# A minibinder against a PPC domain from Spartinivicinus marinus

A tryptophan on a loop beside a set of β-strands was the most distinctive residue of this site on the PPC domain-containing protein from Spartinivicinus marinus. The binder was a 94-residue minibinder, and each candidate was made by changing the incumbent, the best design up to that point. All structures and binding changes described here were computed predictions, and none was measured.

Target sequence: MFIPAGTKTLKLSLTGGEGNADLYVSEAINGWPSATENDFSSTEEYSTDLIEINNPTSDQFYHIMIAPASTYSNVSLKAELIN

Starting binder sequence: RAVPLRFADGIELDLGYEERDGNPPIPLAFRNPTRPPEAIEVRIAIRGDTLTLDARLRLRRGSRIVTRRLRVRARIERDADGRPVLRLIELTEQ

Backbone model:
Amino acid sequence: MFIPAGTKTLKLSLTGGEGNADLYVSEAINGWPSATENDFSSTEEYSTDLIEINNPTSDQFYHIMIAPASTYSNVSLKAELIN
Amino acid sequence: RAVPLRFADGIELDLGYEERDGNPPIPLAFRNPTRPPEAIEVRIAIRGDTLTLDARLRLRRGSRIVTRRLRVRARIERDADGRPVLRLIELTEQ
């Protein structure tokens, strides 16, 4: 997810579906996120996973990983830039 | 391994599939440095050996907001070392 200059917030949510999925995020320069190495994480059970990054590093990418805490299907990821 | 998928307008999606502890992680990246989306909504479903990804991108075009839709279908297969890989079945955009 590319972050233009002037972005106030990067908001990510993982909702819906069956099972339990976790959300991991890292700046691209730090590599791909994982359960053991990430910049931001949300591991909520059976509820909406939410990550809000205020004043995100601009003019670069954030990498997003959806990883299972259990078997999952039909999950929805939303990533949104807020100014 | 992530598979780079390329769409019109310089939109790129890196889609990966790995098995860990019986469940696959799915790494995602959307790359559009010249016209980045303001919002991305992605639905992912895995049924048997088939992965389906539906994405909606919200893009700014001057004073207007444009929605771009992308669909990916891929089969989850195993390479010679037994590791999962994706084979693209369908890639469409609207």

In the starting model, the binder paired its strands with the target's through backbone hydrogen bonds. On its third strand, I26 and L28 bonded to target I66 and I64, while its fourth strand, from E38 to I44, ran along the target from L81 back to N74. Binder D14, P27 and A29 lay against the tryptophan, target W32, and binder R58 formed a salt bridge with target E80. Every change below refers to a binder position.

## The paired strands and the tryptophan loop

I44A was predicted to be deleterious, and the starting design stayed. On the fourth strand, I44 had made backbone hydrogen bonds with target N74 and V75, but the alanine candidate could not be placed reliably on the target. Alanine can make the same backbone bonds, so the loss may reflect isoleucine's greater hydrophobic bulk or its preference for strands.

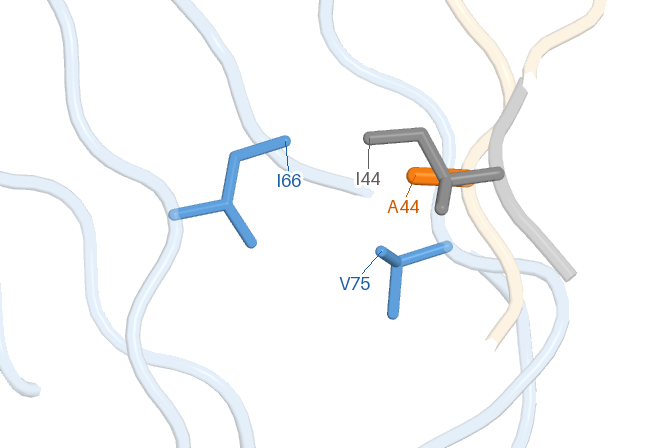
I44A is shown near target I66 and V75, with the old side chain in gray, the new one in orange and target residues in blue. In every panel, a dashed line is a polar contact in that particular model; the discussion ignores those that don't recur across predictions.

A29Y came out far behind in the prediction and was dropped. The methyl group of A29, on the third strand, had rested against target W32, and with tyrosine there the complex became uncertain. A large ring probably lacked room so close to the tryptophan.

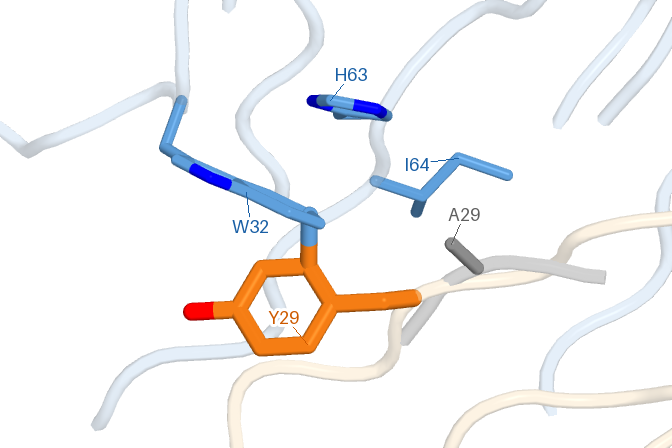
A29Y is shown with target W32, H63 and I64.

R31K was computed to be unfavorable and was not kept. R31, in the loop after the third strand, had leaned on target F61, whereas the lysine candidate had no dependable binding mode. Both residues are positive, so preserving the charge was evidently not enough, though the contacts did not reveal what lysine lacked.

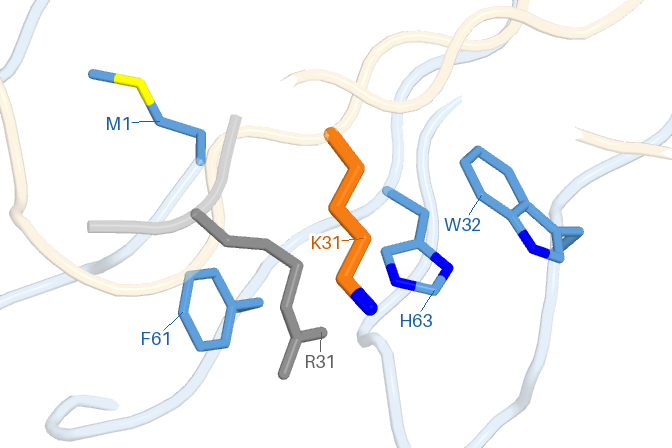
R31K, overlaid on the earlier design's pose, is shown with target M1, W32, F61 and H63.

P27Y was predicted to be beneficial and became the incumbent. Tyrosine on the third strand touched the same target residues as proline had, W32 and M65. Its ring plausibly offered more surface to the indole and the methionine, both good partners for aromatic groups, and removing a proline may also have made the strand more regular. The gain came even though binder N23 lost its hydrogen bond and packing with target T71.

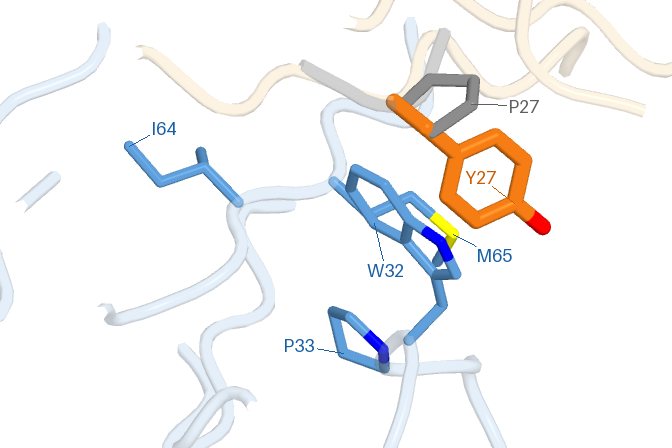
P27Y is shown among target W32, P33, I64 and M65.

N23Q+L28E gave a large predicted loss against the new incumbent. Binder N23 had only grazed target P68, while L28 had paired with the backbone of target I64. No trustworthy complex emerged after the changes. A charge in the middle of the paired strand could be costly to shield from water, but its effect could not be separated from that of the glutamine.

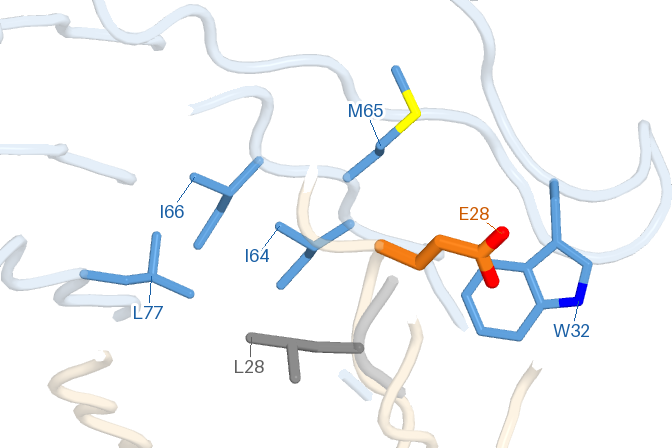
L28E, superimposed on the earlier design's pose, is shown with target W32, I64, M65, I66 and L77.

L28A+R47D was expected to hurt badly and was discarded. L28 had bonded to target I64, and R47 on the fourth strand had made no lasting target contact. With both replaced, the binder's placement was unresolved. Loss of leucine's hydrophobic bulk was a plausible cause, although the charge reversal might have disturbed the binder itself.

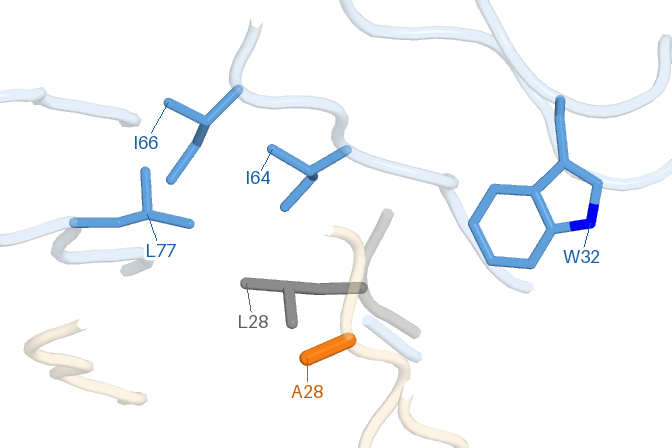
L28A is shown beside target W32, I64, I66 and L77.

I26D+I44W was computed to be strongly unfavorable, leaving the P27Y design in place. The isoleucines had made backbone bonds with target I66 and V75, respectively, and the candidate had no convincing fit to the target. Aspartate is a poor strand former and tryptophan needs much more room than isoleucine, so either or both of the paired strands may have suffered.

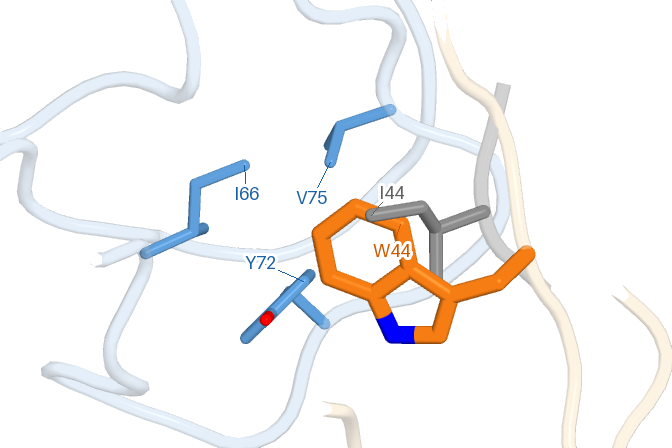
I44W is shown with target I66, Y72 and V75.

## The fourth strand and the rim of the interface

A39Y fell far behind the incumbent in the prediction. A39 had sat against target E80, between binder residues whose backbones bonded to target L81 and A79. The tyrosine candidate could not be positioned with confidence, perhaps because a broad, rigid ring interfered with that pairing.

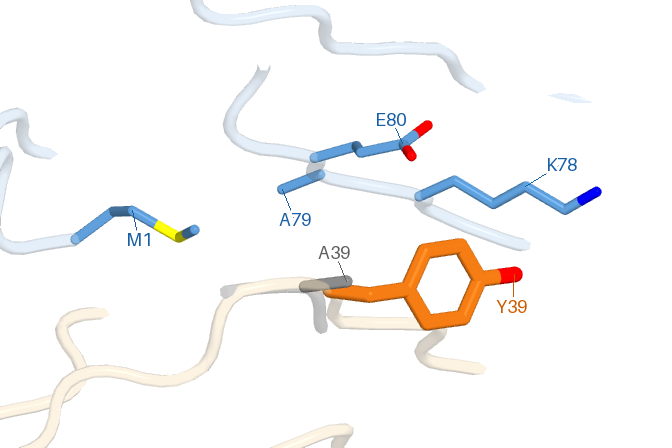
A39Y is shown near target M1, K78, A79 and E80.

R20E was predicted to be neutral, and the incumbent stayed. Neither arginine nor glutamate at this second-strand position kept in contact with the target, which fitted the indifference to charge. Elsewhere, binder I26 came to rest on target Y72 without a clear benefit.

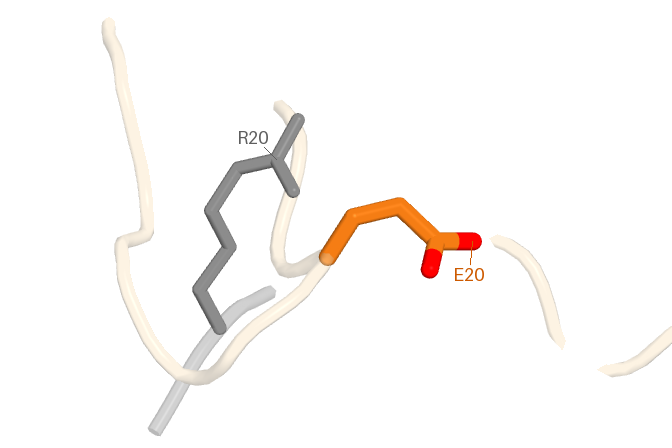
R20E is shown with no target residue close enough to be drawn.

A39K came out level in the prediction and was not carried forward. Lysine lay against target E80 as alanine had, and binder I26 again picked up target Y72. The flexible chain was apparently easier to accommodate than tyrosine's ring, but placing opposite charges side by side did not produce a salt bridge.

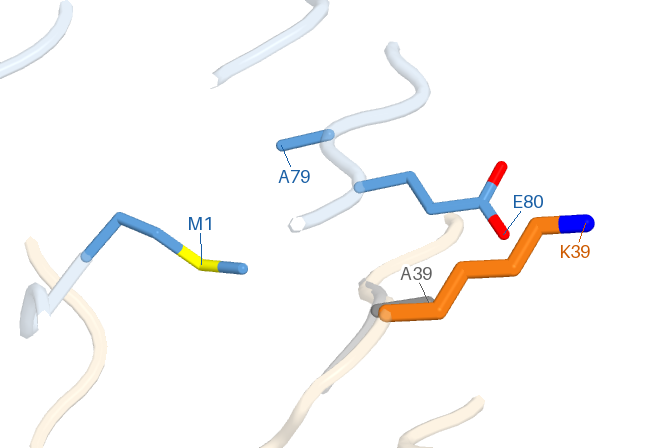
A39K is shown with target M1, A79 and E80.

## The strands and their connecting loop

P25A+R31P brought a predicted gain, and both changes joined P27Y in the incumbent. On the third strand, P25 had packed against target M65 and A67, whereas alanine only brushed M65, I66 and P68. In the loop, P31 kept the contact with target F61 but gave up a hydrogen bond that R31 had by then formed with target H63. New packing appeared elsewhere, with binder A2 on target W32, binder P24 on target Y72 and binder A29 on target F61.

Since the changed residues themselves lost contacts, the benefit may have come from backbone shape. Proline restricts the backbone, which can distort a strand but steady a loop in a way that lysine cannot. Neither change was tried alone, so the credit belonged to the pair.

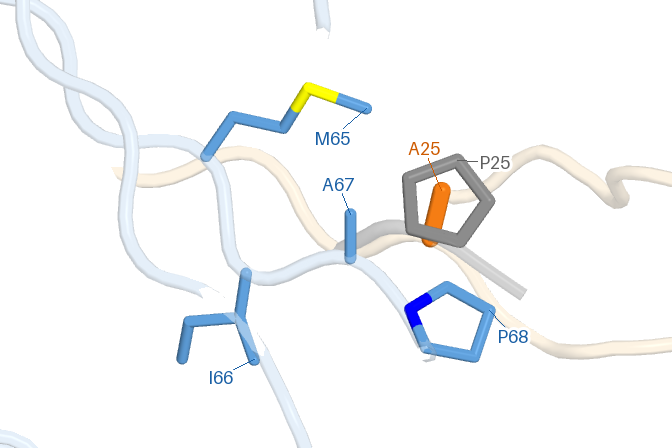
P25A is shown alongside target M65, I66, A67 and P68.

A39E was expected neither to help nor to hurt, so alanine remained. Where alanine had touched target E80, glutamate reached target K78 and formed a salt bridge, but it also sat close to the like charge of E80. Binder E41 lost its packing on K78, and binder R58 lost its salt bridge with E80. The new attraction seemed to be offset by these costs.

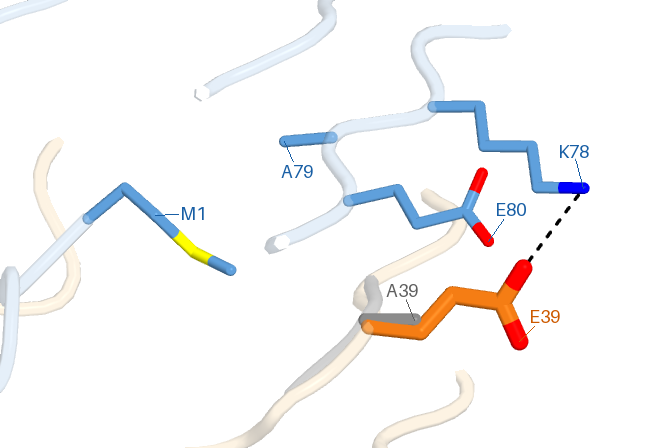
A39E is shown among target M1, K78, A79 and E80.

F30Y+A39R was predicted to be highly deleterious and was set aside. Loop residue F30 had shared a backbone hydrogen bond with target F2, and A39 had contacted target E80. The resulting complex was too uncertain to interpret. The tolerance of lysine at position 39 argued against positive charge alone as the cause, leaving tyrosine's added hydroxyl and arginine's broad tip as possibilities.

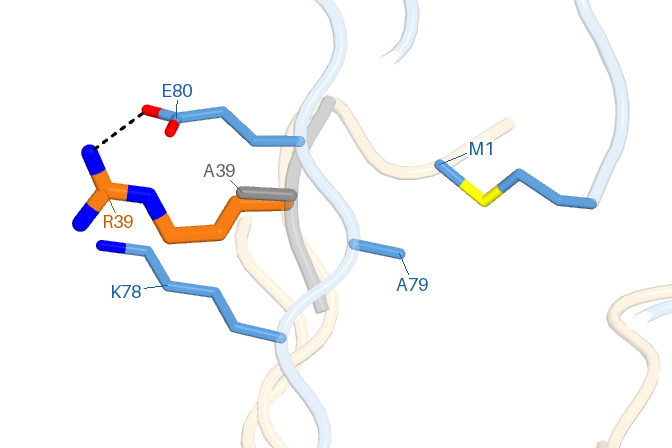
A39R is shown with target M1, K78, A79 and E80.

## The tryptophan face and its flanks

A2V made no appreciable difference to the prediction and was not adopted. Near the binder's N terminus, valine rested on target W32 just as alanine had. This side of the tryptophan appeared to accept a little more bulk without rewarding it.

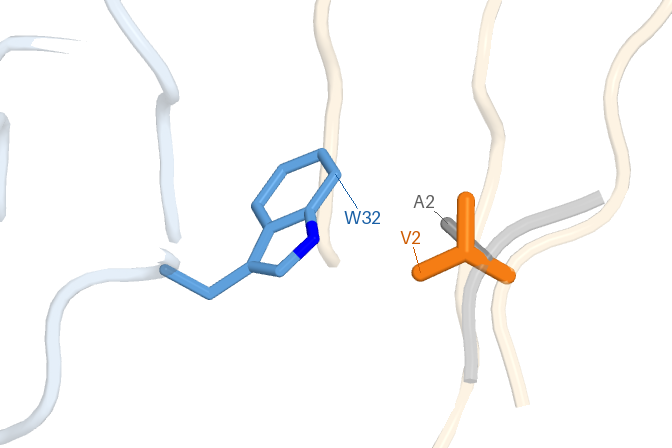
A2V is shown beside target W32.

For N23T+P37E the predicted loss was large, and the incumbent held. N23 on the third strand had packed against target P68, and P37, just before the fourth strand, had lightly touched target M1 and L81. No reliable arrangement was found for the candidate. Threonine's branching might have fitted poorly, or removing proline might have loosened the loop, but the contacts could not distinguish these explanations.

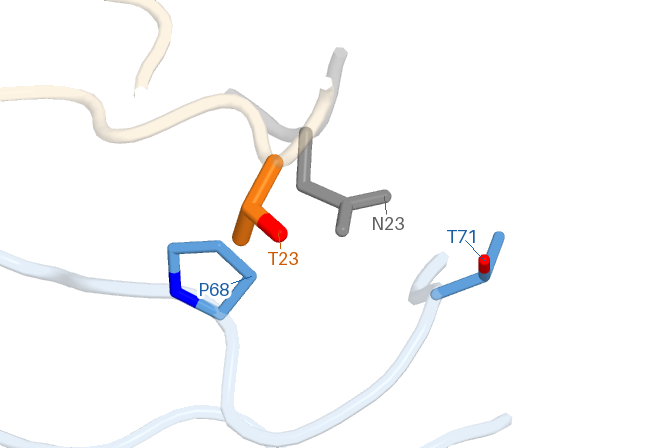
N23T, laid over the earlier design's pose, is shown with target P68 and T71.

R20E, now tried in a design carrying P25A+R31P, came out ahead in the prediction and became the incumbent. Arginine had only skimmed target S34 and M65, while glutamate settled against target P68, and binder D14 lost its contact with target W32. No salt bridge to the target appeared, so a better local fit seemed more likely than charge pairing. The same change had been neutral when position 20 made no steady target contact, suggesting that the intervening pair had brought it within reach.

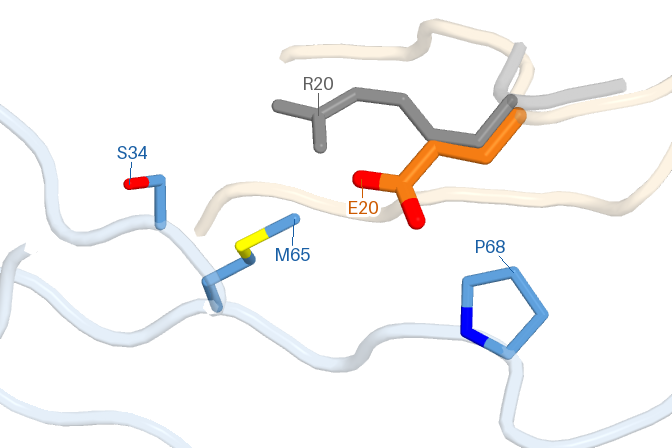
R20E is shown near target S34, M65 and P68.

P33V was computed to be unfavorable, so the proline stayed. Binder P33, in the loop between the paired strands, had lain against target F2. Valine made no persistent target contact, and the binder took up a different position. Proline probably supplied both a packing surface and a restraint on the loop.

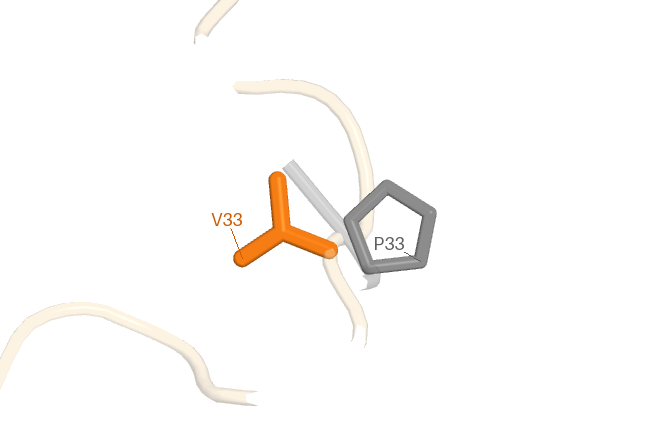
P33V is shown with the old binder overlaid on the new pose and no target residue near enough to be drawn.

Y27A was expected to hurt severely and was rejected. Tyrosine had packed against target W32 and M65, whereas alanine, in an altered binding mode, made only glancing contact with target L77 and K78. Alanine also frees the backbone from proline's constraint, so the earlier benefit of P27Y most likely depended on the tyrosine side chain.

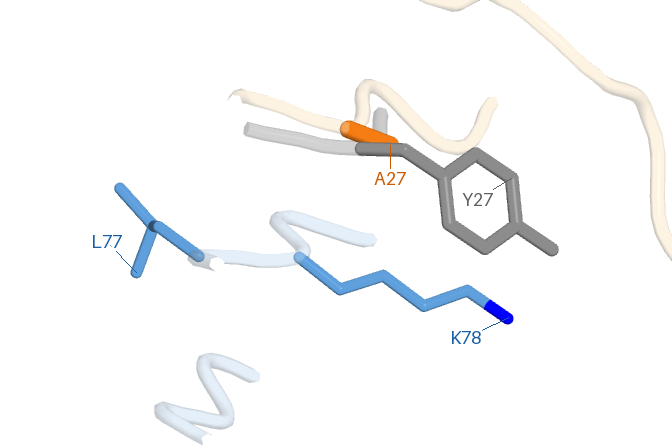
Y27A is shown with target L77 and K78, with the old binder superimposed on the new pose.

## The whole interface

The best design carried R20E+P25A+P27Y+R31P. It came out far ahead of the starting design in the prediction, and its interface was modelled with confidence.

Final binder sequence: RAVPLRFADGIELDLGYEEEDGNPAIYLAFPNPTRPPEAIEVRIAIRGDTLTLDARLRLRRGSRIVTRRLRVRARIERDADGRPVLRLIELTEQ

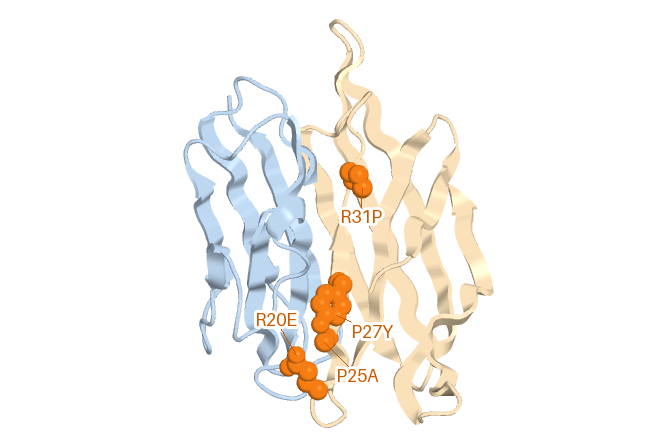
The whole final complex is shown with the target in pale blue, the binder in pale orange and the side chains that differ from the start as orange spheres.

The predictions favored a binder that preserved its backbone pairing, with I26 and L28 bonded to target I66 and I64, F30 to target F2, and E38, I40, V42 and I44 to target L81, A79, L77 and V75. Hydrophobic, strand-forming side chains were preferred at binder positions 26, 28 and 44, although only position 44 was tested alone. The clearest preferences lay at target W32, which was best served by tyrosine at binder position 27, also touching target M65, and by a small alanine at position 29.

Around that core, the predictions favored proline at binder position 33 against target F2, alanine at 25 together with proline at 31, and, once that pair was present, glutamate at 20 against target P68. Position 2 accepted alanine or valine, and position 39 accepted alanine, lysine or glutamate, with no computed reward for added charge. The changes to avoid were a bulky ring at 29 or 39, trimming 27 or 44 to alanine, lysine at 31 and valine at 33. Acidic residues at 26 and 28 also looked unfavorable, though that evidence came only from combined changes.